# Changing a minibinder against a Mogibacterium hydrolase

The target, an alpha/beta fold hydrolase from Mogibacterium, or possibly one domain of it: MEKILSSVYEKDDIYLKYYEICSDNPPLVLIHAQGVDSESFFKVMPKLAKKYHVYAVDCYGHGGSLHDASKYNVVDIGNAVIDFIKNEIEKPVSLLGHSSGGLIAAYVASHSDLCLNLILEDSPFFSSQGKRRKSTFNFVDLSTICHEFLTQTETSDFVLYYF

The starting binder, 82 residues long: MYEVRLLDERGEVRERRRFESLFDAFRYVAENFEDLQRRGIREVEIFEEDERGRLTLVAIIRVPPEGEDDAMIVRAVIPVRN

Predicted structure:
Amino acid sequence: MEKILSSVYEKDDIYLKYYEICSDNPPLVLIHAQGVDSESFFKVMPKLAKKYHVYAVDCYGHGGSLHDASKYNVVDIGNAVIDFIKNEIEKPVSLLGHSSGGLIAAYVASHSDLCLNLILEDSPFFSSQGKRRKSTFNFVDLSTICHEFLTQTETSDFVLYYF
Amino acid sequence: MYEVRLLDERGEVRERRRFESLFDAFRYVAENFEDLQRRGIREVEIFEEDERGRLTLVAIIRVPPEGEDDAMIVRAVIPVRN
């Protein structure tokens, strides 16, 4: 039975709580939805670990990660995750984002060369009216980010142009 | 090749379109969001077609009803080229 290990990645002003199931398999990083934390993945992590060295990170303002409200945005969280992958994992990963976590995963994929596959699980992209949903997000306007992401037509680095 | 299916509130396919890339399929949906709402489309399914014509579902996009300010909800697997 694989054990879920907990650790903290701390460097400069970055403070990320994360969990992992170690293996010799390729890395997969899981990013949770707003309003929960990495424990939302604990039931599926053992199954994923059969094929991946699985990591789950707590976004800022959630779980055991940094609690500084000035940093509860896609850019600051995404840059922290980029730094974590670069310095702790040290190789490209598959990224899975659940709901609002998918926007952070897309940011990481588009602002680094660290993402091999981007997996979106019920992520809120596009807004018909440019309004933010009242109940779920303190992040940058998702409709603007998603629109820029999906209007690029010719790049082989489709996600890397995202931002 | 990718086949995009536009489904109404009853789950019936109202239109099929084809695109050479998944990115073009997503762009069509994004650029036509309000039109899809107005037409009563509630779901977009995107399939990847292999060389033998077999289809694999690779994305599902839920379209909110007209008049709601929610975003589209996307489920997809996207290979990223570096």
């Amino acid at each position: 039975m694989e054990k879920i290990l907990s650790s903290v990645y701390e460097k400069d002003d970055i403070y990320l709580k994360y969990y992992e199931i170690c293996s010799d398999n390729p890395p997969l990083v899981l990013i949770h939805a707003q309003g929960v934390d990495s424990e939302s993945f604990f039931k599926v992590m053992p199954k994923l670990a059969k094929k991946y060295h699985v990591y789950a990170v707590d976004c800022y303002g959630h779980g055991g990660s940094l609690h500084d409200a000035s940093k509860y945005n896609v850019v600051d969280i995404g840059n922290a995750v980029i730094d974590f992958i670069k310095n702790e994992i040290e190789k490209p990963v598959s990224l899975l984002g659940h709901s609002s976590g998918g926007l952070i995963a897309a940011y990481v994929a588009s602002h680094s060369d660290l993402c091999l596959n981007l997996i979106l699980e019920d992520s809120p992209f596009f807004s018909s009216q440019g309004k933010r949903r009242k109940s779920t997000f303190n992040f940058v306007d998702l409709s603007t980010i998603c629109h820029e992401f999906l209007t690029q037509t010719e790049t082989s680095d489709f996600v890397l142009y995202y931002f | 090749m990718y086949e995009v299916r536009l489904l109404d509130e009853r789950g019936e396919v109202r239109e099929r379109r084809r695109f050479e890339s998944l990115f073009d399929a997503f762009r069509y949906v994004a650029e036509n969001f309000e039109d899809l709402q107005r037409r009563g489309i509630r779901e977009v399914e995107i399939f990847e077609e292999d060389e033998r014509g077999r289809l694999t579902l690779v994305a599902i996009i839920r379209v909110p009803p007209e008049g709601e300010d929610d975003a589209m909800i996307v489920r997809a697997v996207i290979p990223v080229r570096n």

The site centers on the target strand from N117 to F126. The binder's fifth strand, A71 to I78, pairs with it through backbone hydrogen bonds, while the binder's tail reaches C115 and L116 and its first helix meets F126 and S128. Throughout, residues numbered above 100 are the target's, and the rest are the binder's.

Every structure and outcome here is computed, so the results are predictions of binding, not measurements. Each mutant is built from and compared with the incumbent, the best design so far.

## E12R + R62K

Q: Neither loop residue E12 nor strand residue R62 keeps contact with the target. What does changing both do?

A: The mutant scores above the starting design and becomes the incumbent. Both new side chains stay off the target, but the binder repositions and N82 gains a hydrogen bond to the D113 backbone. Any benefit is probably indirect.

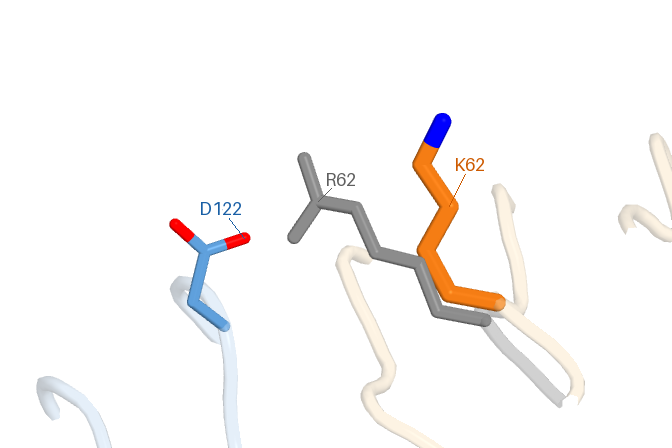
R62K near target D122, with the old side chain gray, the new one orange and target residues blue. Dashes in these pictures mark polar contacts in a single prediction; some don't hold up in repeat predictions, and the text doesn't count them.

## A30Y + V74L

Q: Helix residue A30 grazes F126. V74 makes backbone bonds to D122 and S123 and rests against F125. How do larger side chains fare?

A: They score far below the incumbent, and no reliable binding pose emerges. Extra bulk may crowd the strand pairing, though either change could be responsible.

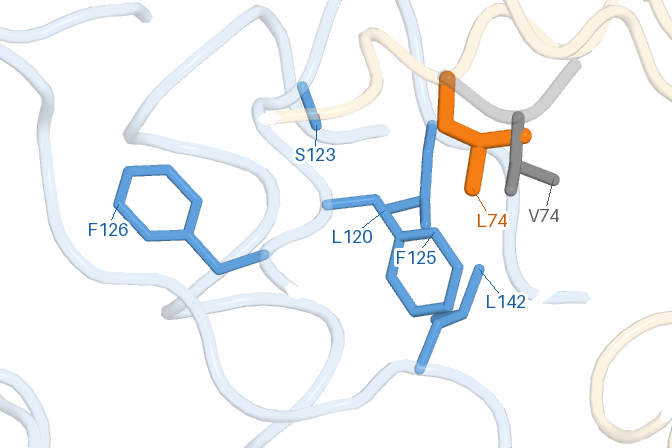
V74L with target L120, S123, F125, F126 and L142.

## E34K + N82Y

Q: Helix residue E34 brushes Q129, and terminal N82 lies against D113, bonding to its backbone. What follows when both change?

A: The mutant scores about level with the incumbent, which stays. The binder moves, and neither K34 nor Y82 holds a contact, suggesting that the old ones are dispensable here.

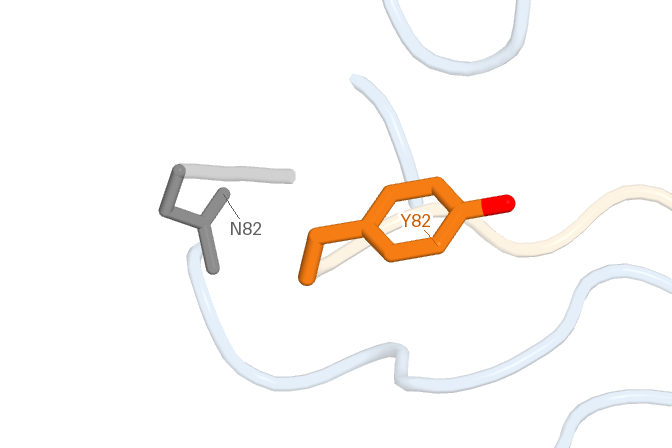
N82Y, with the old binder overlaid on the new pose and no target residue close enough to draw.

## F23G

Q: F23, in the first helix, has no lasting contact with the target. What happens without its ring?

A: This mutant scores above the incumbent and replaces it. G23 only skims L150, but R27, a turn along the helix, now lies against H147 and hydrogen bonds to it. Removing the ring may let the helix approach more closely.

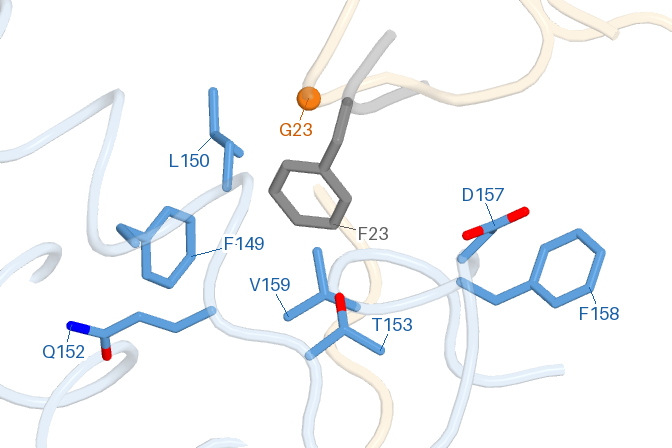
F23G with target residues including F149, L150, Q152 and F158.

## D69G + R81N

Q: D69 and R81 sit in loops at either end of the pairing strand, neither steadily touching the target. How do glycine and asparagine compare?

A: The pair scores far below the incumbent. As the binder shifts, G69 makes a backbone bond to S128 and N81 grazes D113 and C115. A71 and M72 gain contacts, but R27 loses H147 and F33 loses S127. Those helix contacts may outweigh the gains.

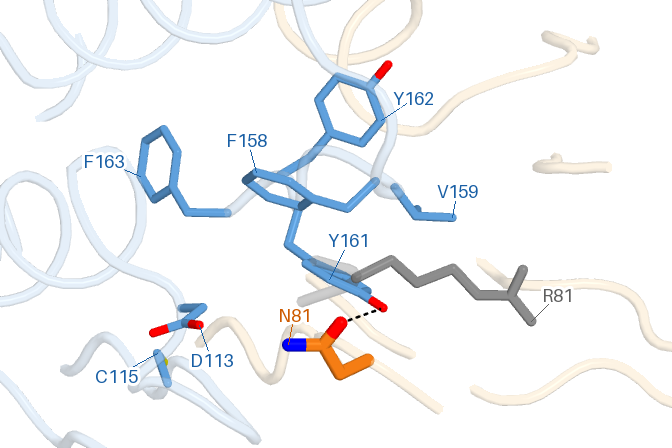
R81N with target residues including D113, C115, F158 and Y162.

## E48A + V63L

Q: E48 and V63, in the third and fourth strands, both lack stable target contacts. What comes of trimming one and enlarging the other?

A: Scoring above the incumbent, this mutant takes over. In an adjusted pose, A48 touches Q152 while L63 stays clear. M72 gains S127 and R81 pairs with the L116 backbone, though V80 loses its packing against L116. Shedding a charged side chain may ease the approach, but V63L could also contribute.

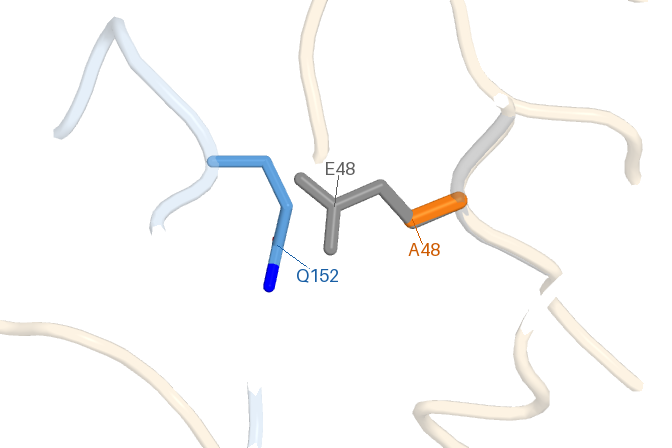
E48A with target Q152, the old binder overlaid on the new pose.

## D69N + M72T

Q: D69 now leans on R132 and bonds to its backbone. M72 pairs with the F125 backbone and lies against S127 and F139. What do a neutral amide and a short polar side chain do?

A: They score far below the incumbent. N69 bonds to S128 and touches Q129, but T72 meets only D122. The binder moves, with F26 leaving F139, L142 and S143 for F125 and L150. Losing hydrophobic cover over F139 is a plausible cost.

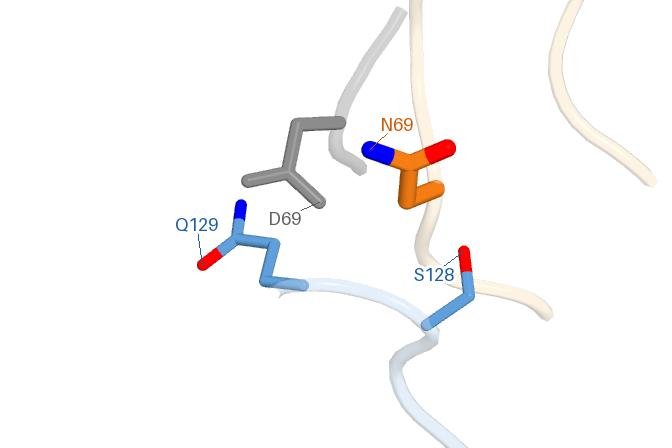
D69N with target S128 and Q129, the old binder overlaid on the new pose.

## A76V

Q: A76 sits midway along the pairing strand, its backbone bonded to L120. How does valine fare?

A: It scores far below the incumbent, and the binder cannot be placed with confidence. Valine normally suits strands, so the likely trouble is a lack of room against the target.

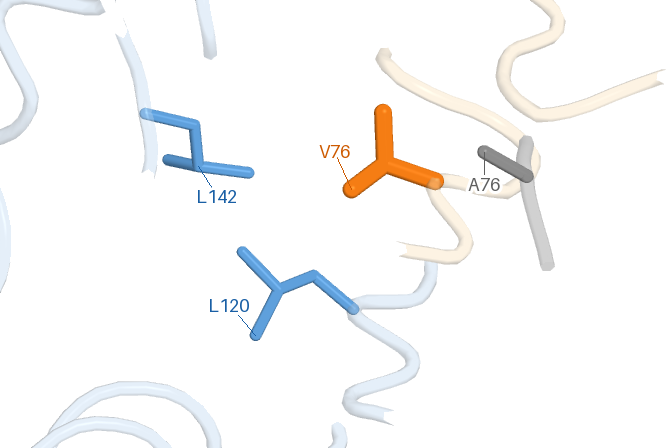
A76V with target L120 and L142.

## A76Y

Q: What about an aromatic ring at A76, the same backbone partner of L120?

A: This also scores far below the incumbent, with no dependable pose. Both replacements are larger than alanine, which suggests that close strand pairing needs a small side chain here.

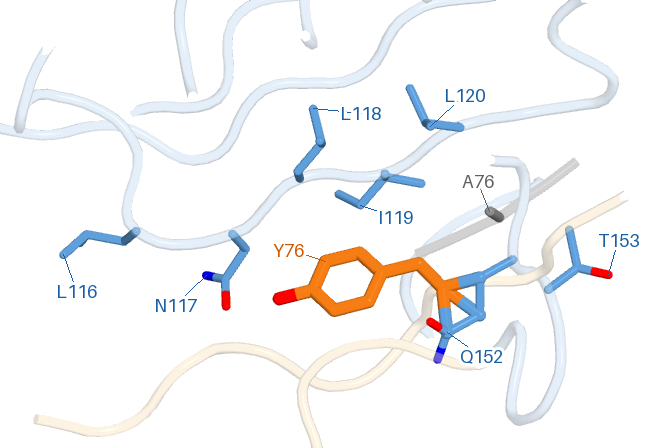
A76Y with target residues including L116, L118, L120 and Q152.

## V80Y

Q: In the tail, V80 touches C115 and F149 and pairs with the L116 backbone. What does tyrosine bring?

A: The mutant scores below the incumbent. Y80 keeps the backbone pairing, bonds to the A109 backbone and contacts A109, C115 and I145, while T56 gains V159. F149 is no longer touched. The ring may fit less comfortably than compact valine, despite its added bond.

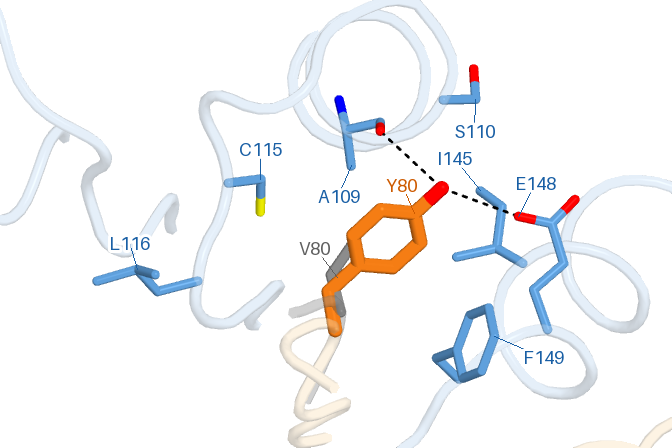
V80Y with target residues including A109, C115, L116, I145 and F149.

## F26M + R75I

Q: Helix residue F26 covers F139, L142, S143 and C146. R75 forms a salt bridge with D122 and lies along L160 and F163. How do two aliphatic replacements do?

A: They score far below the incumbent, leaving no trustworthy pose. Methionine lacks the broad ring and isoleucine cannot form the salt bridge; either loss could explain the drop.

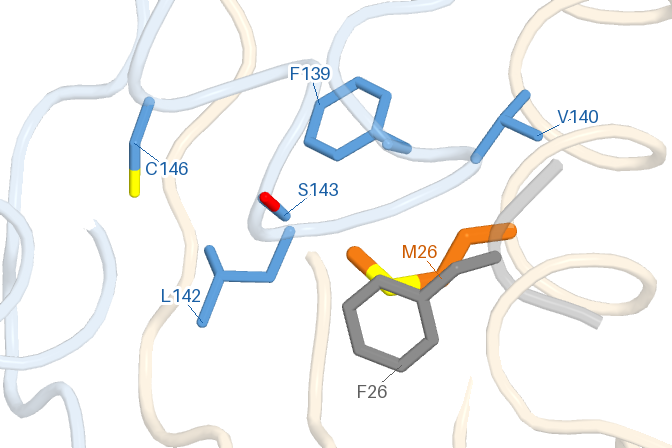
F26M with target F139, V140, L142, S143 and C146.

## F33H + E34R + D69F

Q: F33 rests against S127, E34 brushes Q129, and D69 touches R132 and bonds to its backbone. What happens when all three change?

A: The mutant scores above the incumbent and is carried forward. H33 keeps the S127 contact and adds a hydrogen bond, while R34 and F69 have no lasting partners. Y2 gains F149, L22 gains C146 and A30 gains V140, though V80 loses F149 and R81 its L116 pairing. A polar ring plausibly suits serine, but the credit cannot be divided.

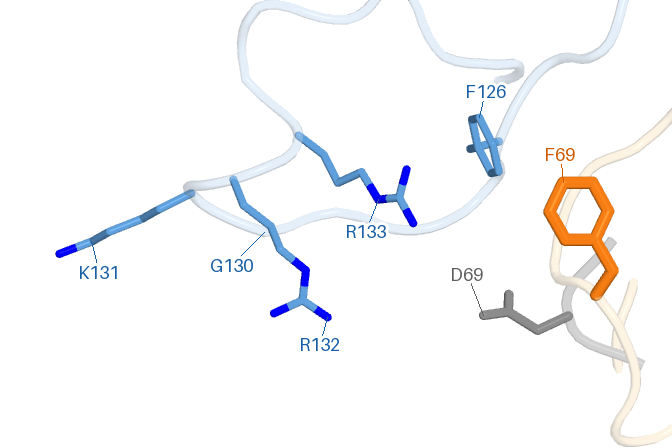
D69F with target F126 and G130 through R133.

## D70E + N82S

Q: Loop residue D70 skims F125, F126 and S127. N82 touches D113 and bonds to the C115 backbone. How do these conservative changes fare?

A: They score far below the incumbent. E70 only grazes F126, S127 and S128, and S82 lets go. The binder shifts: F26 trades F139 for F125, R27 regains H147, and Y2 and L22 lose their partners. Since the earlier N82Y mutant gave up its contact at no evident cost, this wider rearrangement is the likelier cause.

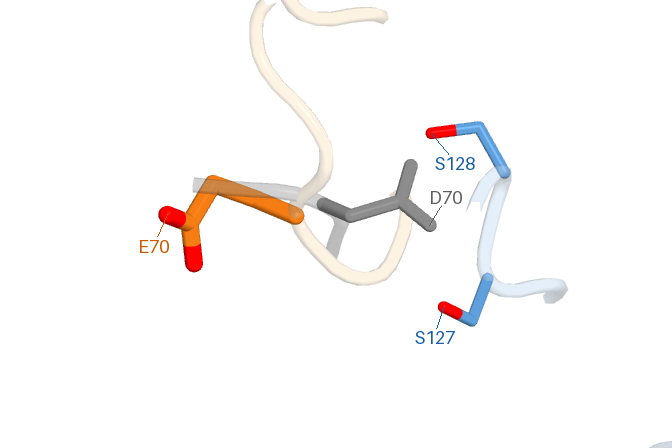
D70E with target S127 and S128.

## V80M

Q: V80 now nestles among A109 and C115 through L118, still paired with the L116 backbone. What does a longer, flexible side chain do?

A: Methionine scores far below the incumbent. It keeps most of these contacts and reaches I145, but P79 loses its packing and backbone bond with H147, and L22 loses C146. As with tyrosine, the extra size may unsettle the fit.

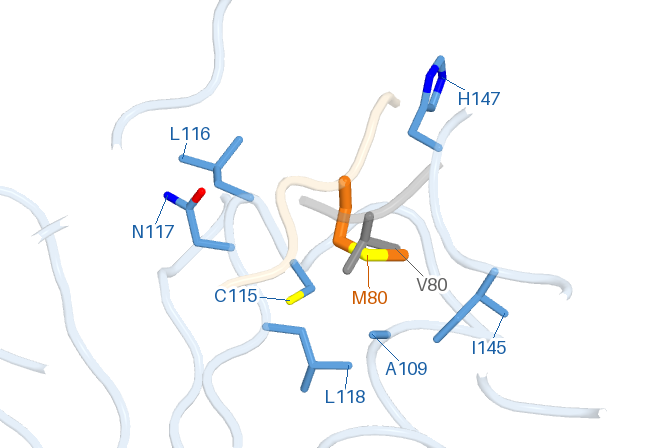
V80M with target A109, C115 through L118, I145 and H147.

## A48E + F69G + R81N

Q: A48 touches F149, and F69 has no stable partner. R81 pairs with the I145 backbone and rests on H147. How does this combination compare?

A: It scores far below the incumbent. None of the new residues holds the target, and the Y2–F149, V74–L142 and V80–L118 contacts disappear. Restoring a charge beside hydrophobic F149 may be costly, as may a flexible glycine in the loop.

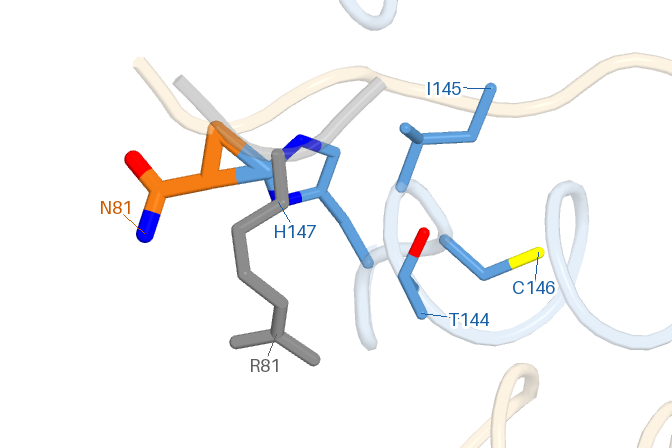
R81N with target T144 through H147.

## A71E + R81N

Q: A71 touches P124 and F126, and R81 engages I145 and H147. What happens when glutamate accompanies the asparagine?

A: The two designs score about the same, so the incumbent stays. E71 retains only F126, while N81 preserves arginine's contacts. R81N therefore seems tolerable, casting suspicion on its partners in the earlier mutants, both of which had glycine at 69.

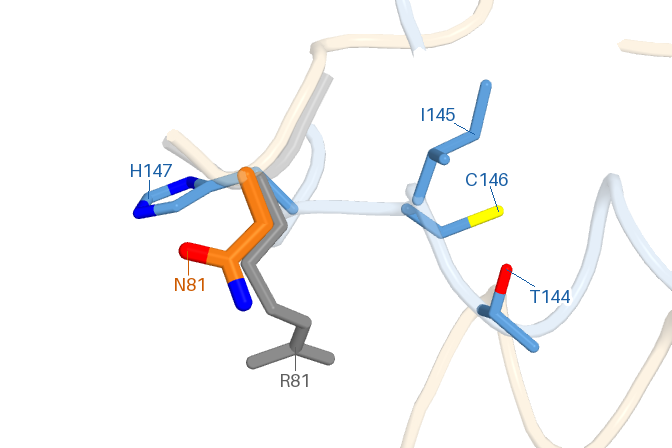
R81N, in the mutant with A71E, beside target T144 through H147.

## I61L

Q: I61, in the fourth strand, touches F139. What does its isomer leucine do?

A: It scores far below the incumbent. L61 still meets F139, but the M72–S127, V74–L142 and R81–H147 contacts vanish. Moving the side chain's branch may disturb the packing that supports the pairing strand.

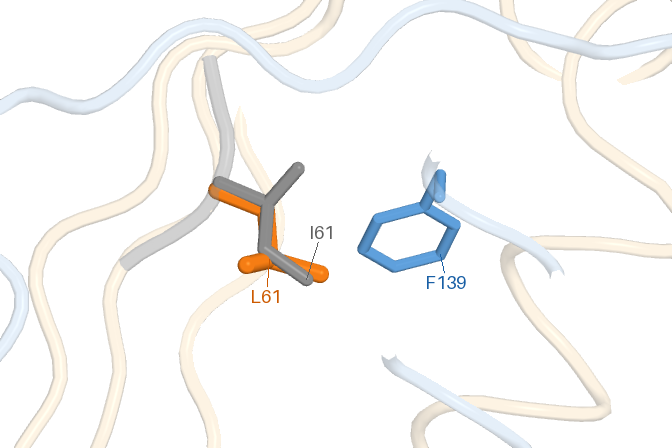
I61L with target F139.

## The final design

The best design carries E12R + F23G + F33H + E34R + E48A + R62K + V63L + D69F. It scores far above the start, and its interface is predicted with confidence.

Its sequence: MYEVRLLDERGRVRERRRFESLGDAFRYVAENHRDLQRRGIREVEIFAEDERGRLTLVAIIKLPPEGEFDAMIVRAVIPVRN

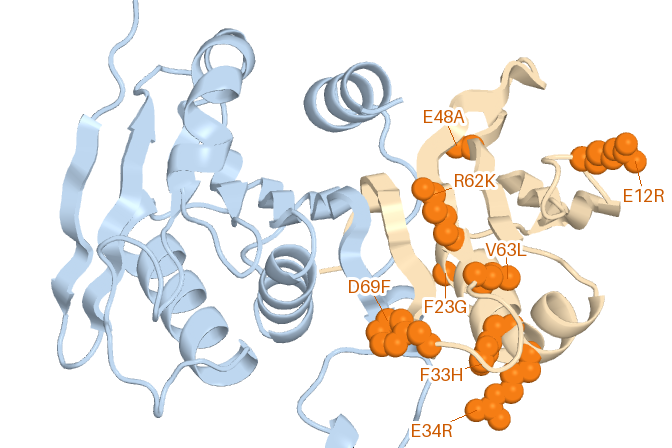
The final complex, target pale blue and binder pale orange, with side chains that differ from the start as orange spheres.

## What this target wants

The predictions favor a strand that pairs with target L118 through F125 using M72, V74, A76 and I78, followed by a tail whose backbone engages L116, I145 and H147. Single changes support small alanine at 76, compact valine at 80 and isoleucine at 61 against F139.

They also favor hydrophobic cover over the target helix around F139 and L142, supplied by aromatic F26 together with V29, A30, M72 and V74. R75 offers a positive charge to D122, H33 a hydrogen bond to S127, and small, uncharged A48 sits against F149. Evidence for these rests on modelled contacts and combined changes. Glycine is preferred to phenylalanine at 23, while 71, 81 and 82 appear more forgiving.

The predictions argue against added bulk at 76 and 80 and, less certainly, at 30 or 74, glycine at 69, and changes that pull F26 off F139. A new hydrogen bond is no sure gain if the surrounding packing suffers.